The target was a bacterial GCN5-related N-acetyltransferase, from a family of enzymes that transfer acetyl groups from acetyl-CoA. Its site was built largely from loops and strands, with aromatic side chains set among many acidic ones.

Target sequence: MNICPVTGLPGDLPLLESIAQVLHQEWQELPQWQTPEIILARLIKRMNGDNGEMLFVATDKNSALSGTASLIWRELKTCHMANADWWTGEIYTLPAARGQGLGSALTQAVFAAAGERHLPALNLYTPDKQAMYARMGWQAIYDDVINDELVTVMQRTVSEA

Starting nanobody sequence: QVQLQESGGGLVQPGSSLRLSCAASGFTFSDVNDHWVRQAPGKGPEWVSIIRGRDGTTFYATSVKGRFSISRDNPSKTLYLQMNSLRPEDSAVYYCARGSKRGPEGGDPSPREYRGQGTQVTVSS

Predicted starting complex, target first:
């Protein structure tokens, strides 16, 4: 399993289209994921590093898409915690790649990138993986309802000043 | 398109009770989450309570836990919020919202769009 940032030339467009279609198929009942072209535009901006955002992809031995995660600027705009600028989100593993720790590996890749950039913290929200993230060093901060679902907002300190 | 209609609000004194109703049309109540949100003047939306569709488990914001109770009646497709021991800080427009499938792990959230006009609850001495 290979995990890397997507930084590519026009040659990565089929990969981005595949990611957009997979996210659409999974979450299309939610407005942000209803339109594959809007998802694709969002992924292209991350690939290009707009606002410092990043897109990560996991591929198997045959270079087939296995999962994705992103580094996102102000995914939530919240007053409930400090250091709320940087988030990891849009974390998805394809069904055939599940049960192999890929979600945690993708999250760890985003966290490592946050460390290279000396960000103070990395944030996320999760409806049901609180224990997994806690084992990885994330701390629960507050609960909220996001996308019509109860989630926990969690934070992990990335670097010490 | 889902149509949601909130009702049951009013002007009451502190310590009073109210029961809010939310009627949904067009879709079934099967495995979706249903929840209540409130918005006071000059403030952002605050979630109040949610009932999880897959198992009926209820959850409450800390500010209302022990005083409010969410329920739904599947035959009438109606969501309720029983509000007891009302306080001035409970004054807000209350909206119901019907969820869809479980969303992504993270990602920019969908904007909250309230389909109904809401129902005003005003608690004053």
């Amino acid at each position: 399993m290979n995990i890397c940032p997507v930084t590519g030339l026009p040659g990565d467009l089929p990969l981005l289209e595949s990611i957009a279609q997979v996210l659409h198929q999974e979450w299309q009942e939610l407005p942000q994921w209803q339109t594959p072209e809007i998802i694709l535009a969002r992924l292209i901006k991350r690939m290009n590093g707009d606002n410092g955002e990043m897109l990560f992809v996991a591929t198997d031995k045959n270079s087939a898409l296995s999962g994705t995660a992103s580094l996102i600027w102000r995914e939530l705009k919240t007053c409930h915690m400090a250091n709320a600028d940087w988030w990891t989100g849009e974390i998805y593993t394809l069904p055939a790649a599940r049960g192999q720790g890929l979600g945690s590996a993708l999250t760890q890749a985003v966290f490592a990138a946050a460390g290279e950039r000396h960000l103070p913290a990395l944030n996320l929200y999760t409806p049901d993986k609180q224990a997994m993230y806690a084992r990885m060093g994330w701390q629960a901060i507050y609960d909220d309802v996001i996308n019509d679902e109860l989630v926990t907002v969690m934070q992990r300190t990335v670097s010490e000043a | 398109q889902v149509q949601l209609q909130e009702s049951g609000g009013g002007l009451v004194q502190p310590g009073s009770s109210l029961r809010l109703s939310c009627a949904a049309s067009g879709f079934t109540f099967s495995d979706v989450n249903d929840h209540w949100v409130r918005q006071a003047p000059g403030k952002g939306p605050e979630w109040v309570s949610i009932i999880r569709g897959r198992d009926g488990t209820t959850f409450y914001a800390t500010s209302v836990k022990g005083r409010f109770s969410i329920s739904r009646d599947n035959p009438s497709k109606t969501l309720y919020l029983q509000m007891n021991s009302l306080r001035p800080e409970d004054s807000a427009v209350y909206y119901c919202a019907r969820g869809s499938k479980r969303g992504p792990e993270g990602g920019d959230p969908s904007p909250r769009e309230y389909r109904g006009q809401g129902t005003q609850v005003t608690v004053s001495s």

The binder approached through all three complementarity-determining regions (CDRs), chiefly CDR3, and part of its framework. Residues are numbered sequentially along each chain, not by an antibody scheme. All structures and effects on binding were computed rather than measured. Each step altered the baseline, meaning the best design up to that point.

## Step 1: S100P and G107S

In CDR3, Ser100 grazed the target's Glu29, Leu30 and Asp148, while the Gly107 backbone hydrogen-bonded to target Tyr125. The double variant showed reduced predicted binding, and the baseline stayed. No reliable pose emerged. Both swaps restricted backbone freedom, so either might have distorted the loop.

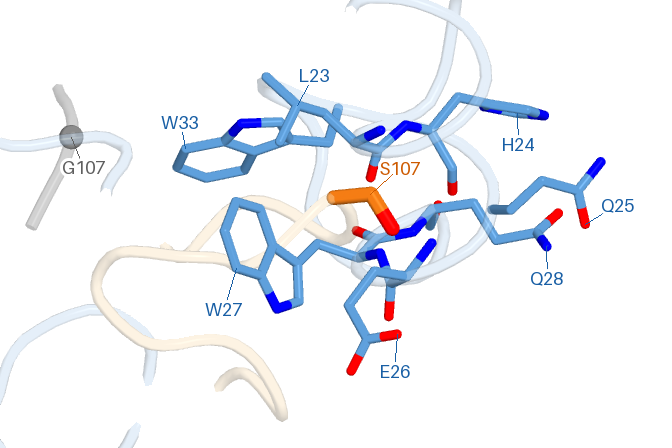
G107S overlaid on the baseline pose, with the old residue gray, the new one orange and target residues, including Trp27 and Trp33, blue. These views use one predicted model apiece and draw its polar contacts as dashes; a bond that most other predictions lack is treated as absent in the text.

## Step 2: G99R and S110D

Gly99 in CDR3 only brushed target Asp148. Binder Ser110 rested against target Pro31 and made a backbone hydrogen bond to Asn147. Following these swaps, the complex was predicted to be less stable, and both were dropped. Its geometry was uncertain. Arginine may have crowded the loop's base, or aspartate may have suited the acidic surface poorly.

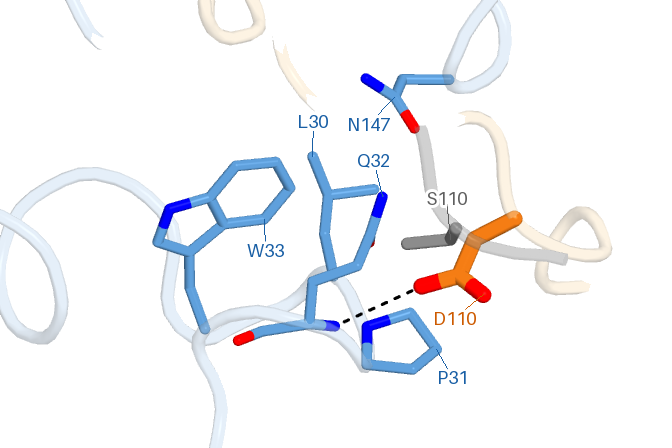
S110D with target Pro31, Gln32 and Asn147.

## Step 3: H35Y and G99S

His35 in CDR1 lay against target Val145 and Asp148, and binder Gly99 skimmed that same aspartate. The pair, compared with the baseline, was predicted to reduce affinity and was set aside. The variant could not be placed reliably. Both replacements were larger, making crowding plausible, but their effects could not be separated.

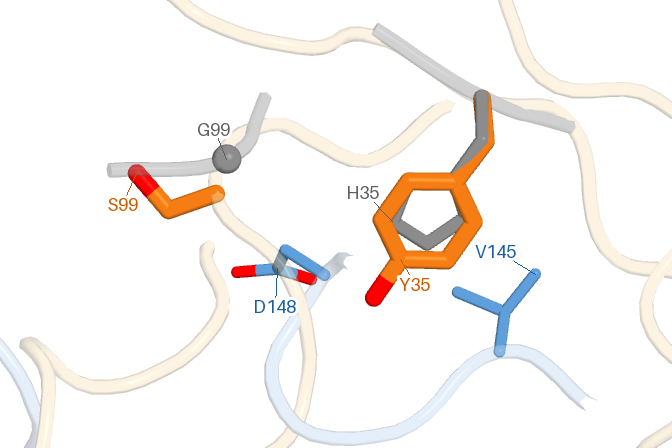
H35Y and G99S overlaid on the baseline pose, with target Val145 and Asp148.

## Step 4: P111E

Pro111 in CDR3 had no consistent contact with the target. With P111E, predicted binding weakened, so proline stayed. No dependable pose resulted, and contacts did not explain the loss. Proline may have shaped the loop for its neighbours, or the acidic site may have repelled glutamate.

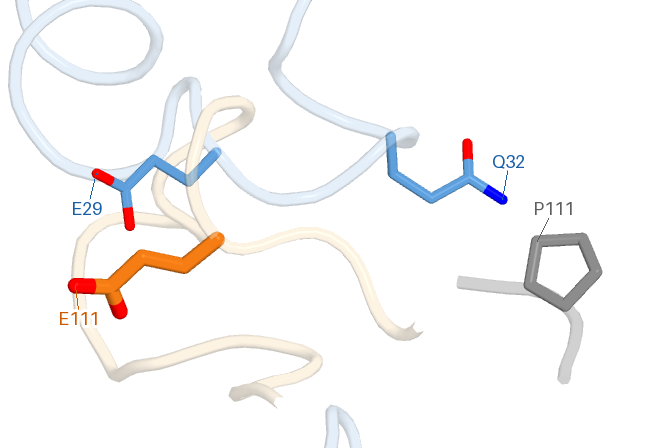
P111E overlaid on the baseline pose, with target Glu29 and Gln32.

## Step 5: D108P

Asp108 in CDR3 made only glancing contact with target Gln32, Trp33, Arg42, Arg46, Ile72 and Tyr125. The D108P variant showed greatly improved predicted binding and became the baseline.

Pro108 nestled against target Gln32, Trp33 and Arg42, and its backbone hydrogen-bonded to Asn147. Elsewhere, binder Asn33 gained a hydrogen bond and Arg52 a salt bridge to target Glu149, while binder His35 bonded to the target's Asp148 backbone. Binder His35 and Trp47 lost some packing. Proline probably helped by stiffening the loop and replacing a charge that was costly to bury with a ring suited to an aromatic neighbour.

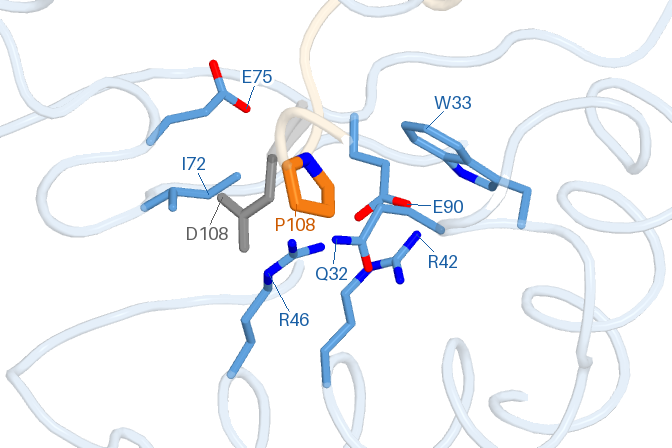
D108P with target residues including Gln32, Trp33 and Arg42.

## Step 6: V32Y and D34M

Neither Val32 nor Asp34 in CDR1 touched the target consistently. Following these swaps, the modelled complex was more stable, and both were carried forward.

Tyr32 leaned on target Glu29 and hydrogen-bonded to it, whereas Met34 made no lasting contact. Binder Arg98 gained a salt bridge to the same glutamate, and Ser100 replaced His35 as a hydrogen-bond partner of the target's Asp148 backbone. Tyrosine may have helped directly, or methionine may have supported CDR1 from within the fold. Neither swap was tested alone.

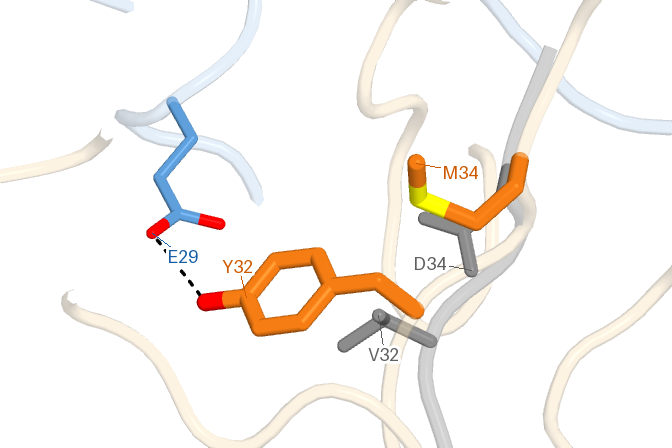
V32Y and D34M with target Glu29.

## Step 7: H35M

Binder His35 now rested only against target Asp148. H35M, compared with the baseline, was predicted to roughly preserve affinity, and histidine was retained. Met35 kept that packing, while binder Arg54 gained a hydrogen bond to the target's Pro127 backbone and binder Pro108 reached target Glu90, without clear benefit. A flexible side chain of similar size apparently served as well as the ring.

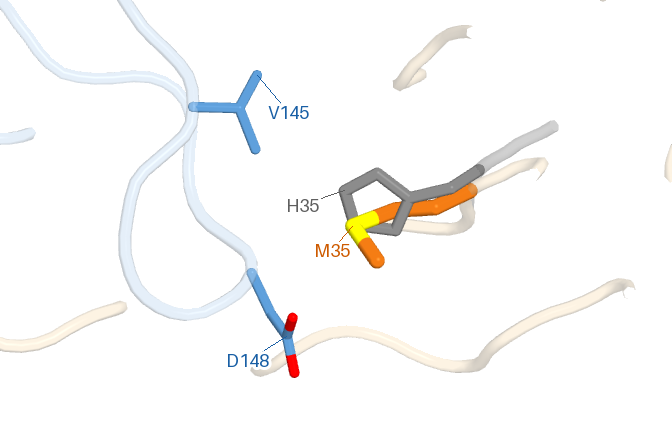
H35M with target Val145 and Asp148.

## Step 8: N33H and F59M

Asn33 in CDR1 hydrogen-bonded to target Glu149 and the Asp148 backbone. Phe59 in CDR2 covered target Asp143, Asp144, Val145 and Leu150. With these swaps, predicted binding weakened sharply, and neither was kept. The new contacts were unresolved. Histidine may have missed asparagine's bonding geometry, or methionine may have been a poor substitute for a broad, flat ring.

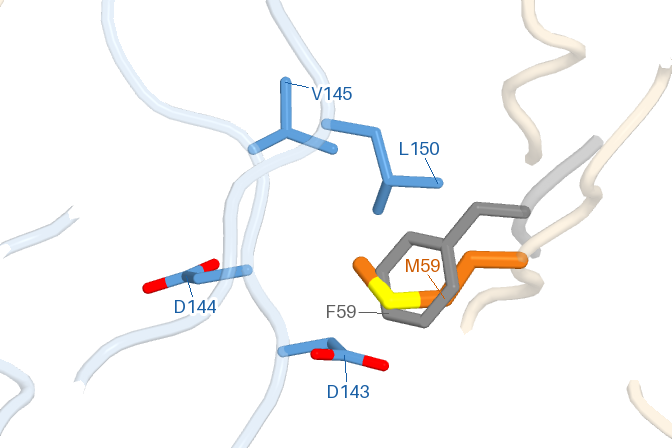
F59M with target Asp143, Asp144, Val145 and Leu150.

## Step 9: R102I

Arg102 in CDR3 formed a salt bridge with target Asp128 and a backbone hydrogen bond to Trp27, although it sat near the target's positive Lys129. The R102I variant showed greatly reduced predicted binding and was discarded. No convincing pose was found. Losing the salt bridge probably cost more than any relief from charge repulsion could repay.

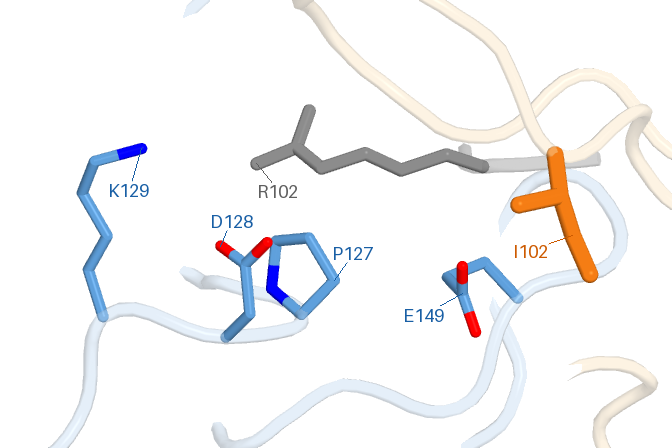
R102I overlaid on the baseline pose, with target Pro127, Asp128, Lys129 and Glu149.

## Step 10: R54G and R112S

Arg54 in CDR2 and Arg112 in CDR3 formed salt bridges with target Glu149 and Asp148, respectively. Following these swaps, the complex was predicted to be far less stable, so both arginines stayed. The variant had no trustworthy pose. Removing positive partners from this acidic target loop was the likely cause, though each swap's share was unknown.

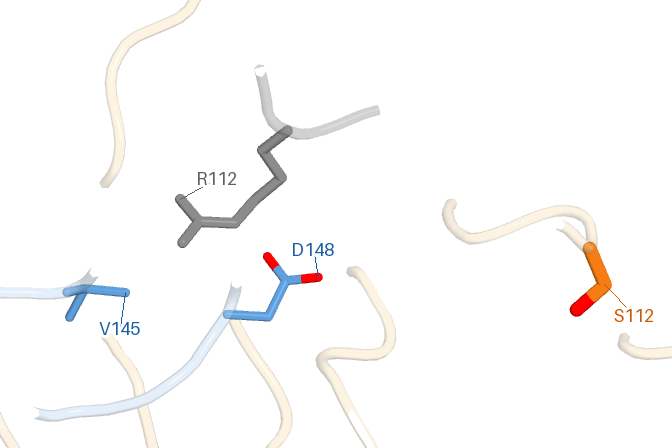
R112S overlaid on the baseline pose, with target Val145 and Asp148.

## Step 11: P104I and G107L

Pro104 in CDR3 sat against target Trp27, Leu30, Trp33 and Asn147. The binder's Gly107 backbone hydrogen-bonded to target Glu75 and Tyr125. The pair was predicted to reduce affinity greatly relative to the baseline and was rejected. No clear binding mode emerged. Either branched side chain could have obstructed a closely fitted turn.

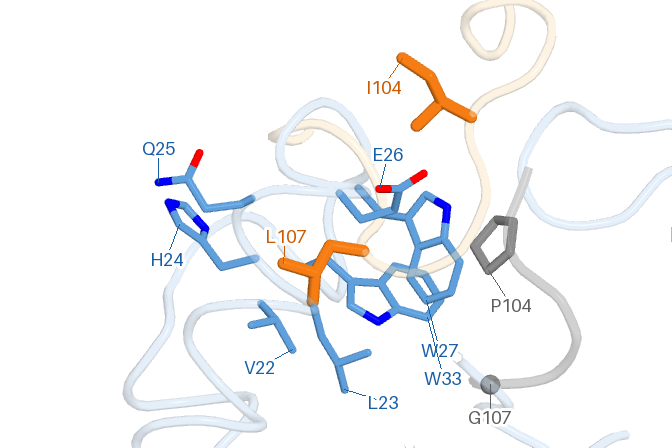
P104I and G107L overlaid on the baseline pose, with target residues including Trp27 and Trp33.

## Step 12: P104S and S110T

Binder Pro104 occupied the same tryptophan-lined patch. Binder Ser110 touched target Pro31 and hydrogen-bonded to Asn147 and the Gln32 backbone. With these swaps, computed binding weakened markedly, leaving the baseline unchanged. The pose was uncertain. Serine may have sacrificed proline's nonpolar packing and rigidity, or threonine's extra methyl group may have disturbed the hydrogen bonds.

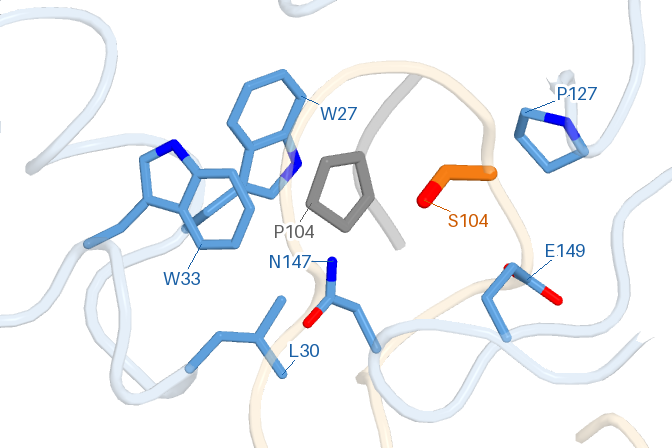
P104S overlaid on the baseline pose, with target Trp27, Leu30, Trp33 and Asn147.

## Step 13: P104Y

This swap changed only binder Pro104, which faced target Trp27, Leu30, Trp33 and Asn147. The P104Y variant showed much lower predicted binding and was not adopted. Although it gave no reliable structure, it isolated this position's importance. The likely need was for proline's compact shape and constrained backbone, a reading also consistent with the isoleucine and serine variants.

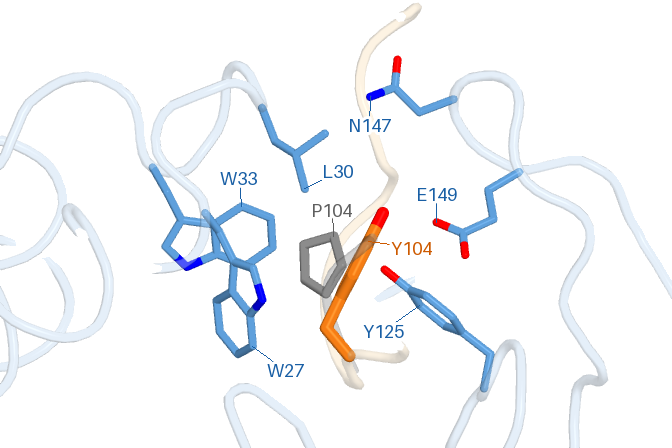
P104Y with target Trp27, Leu30, Trp33 and Tyr125.

## Step 14: Y32K and S100I

Binder Tyr32 touched and hydrogen-bonded to target Glu29, while binder Ser100 bonded to the target's Asp148 backbone. Following these swaps, the modelled complex was more stable, and the variant became the baseline.

Lys32 made no persistent contact, but Ile100 settled against target Glu29 and Leu30. Binder Glu105 no longer lay close to the like-charged target Asp128, and binder Ser110 lost its bond to the target's Gln32 backbone. Nonpolar packing may have outweighed the lost hydrogen bonds, or lysine may have added long-range attraction to the acidic surface. Neither swap could be credited alone.

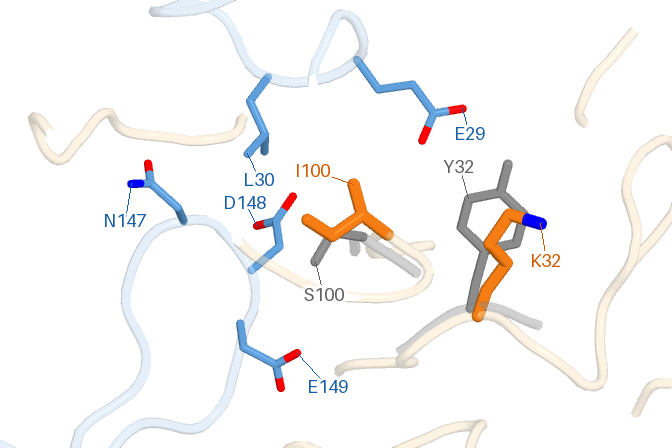
Y32K and S100I with target Glu29, Leu30 and Asp148.

## Step 15: G103E and E105T

In CDR3, the Gly103 backbone hydrogen-bonded to target Glu149. Binder Glu105 paired backbone to backbone with target Glu90 and Ile91 and lay against Ile91, Thr126, Pro127 and Tyr133. It also hydrogen-bonded to target Thr126 and Tyr133 and formed a salt bridge with Lys129.

These swaps, compared with the baseline, were predicted to reduce affinity severely and were dropped. No dependable pose remained. Threonine lacked glutamate's reach and charge, while Glu103 may have been repelled by target Glu149. Either could explain the loss.

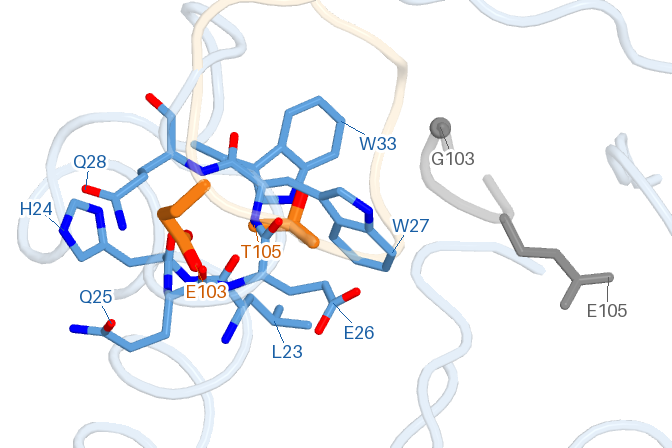
G103E and E105T overlaid on the baseline pose, with target residues including Glu26, Trp27 and Trp33.

## What the predictions favored

The best design came from step 14 and was predicted to bind far better than the start. It carried V32K, D34M, S100I and D108P relative to that sequence.

Final sequence: QVQLQESGGGLVQPGSSLRLSCAASGFTFSDKNMHWVRQAPGKGPEWVSIIRGRDGTTFYATSVKGRFSISRDNPSKTLYLQMNSLRPEDSAVYYCARGIKRGPEGGPPSPREYRGQGTQVTVSS

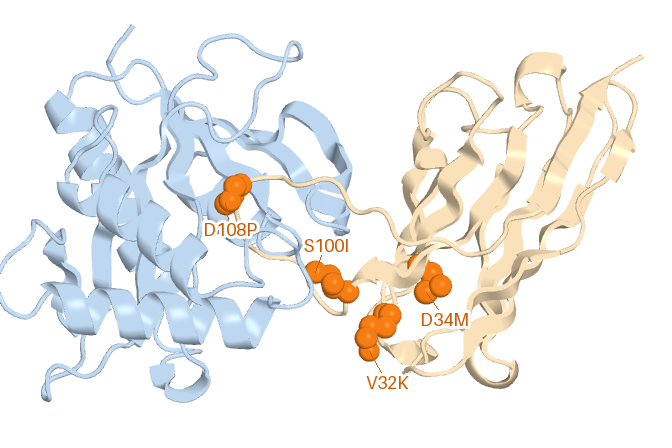
The whole final complex, with the target pale blue, the binder pale orange and side chains that differ from the start as orange spheres.

The predictions favored a compact, closely fitted CDR3. Single swaps supported proline at binder positions 104 and 108, against the target's tryptophan-bearing surface, and at 111, away from direct contact. Paired swaps gave less specific support for glycine at 103 and 107, a long acidic side chain at 105, serine at 110 and nonpolar isoleucine at 100.

Around that core, the models favored positive partners for the target's acids: binder Arg102 for Asp128, Arg52 and Arg54 for Glu149, and Arg112 for Asp148. Binder Asn33 added hydrogen bonds, while Trp47, Ile50 and Phe59 supplied hydrophobic cover around target Val145. Binder position 35 accepted histidine or methionine, and the separate value of Lys32 and Met34 remained unknown.

On these predictions, the changes to avoid were replacing the CDR3 prolines, enlarging its glycines, removing salt-bridging side chains, and altering Asn33 and Phe59 together.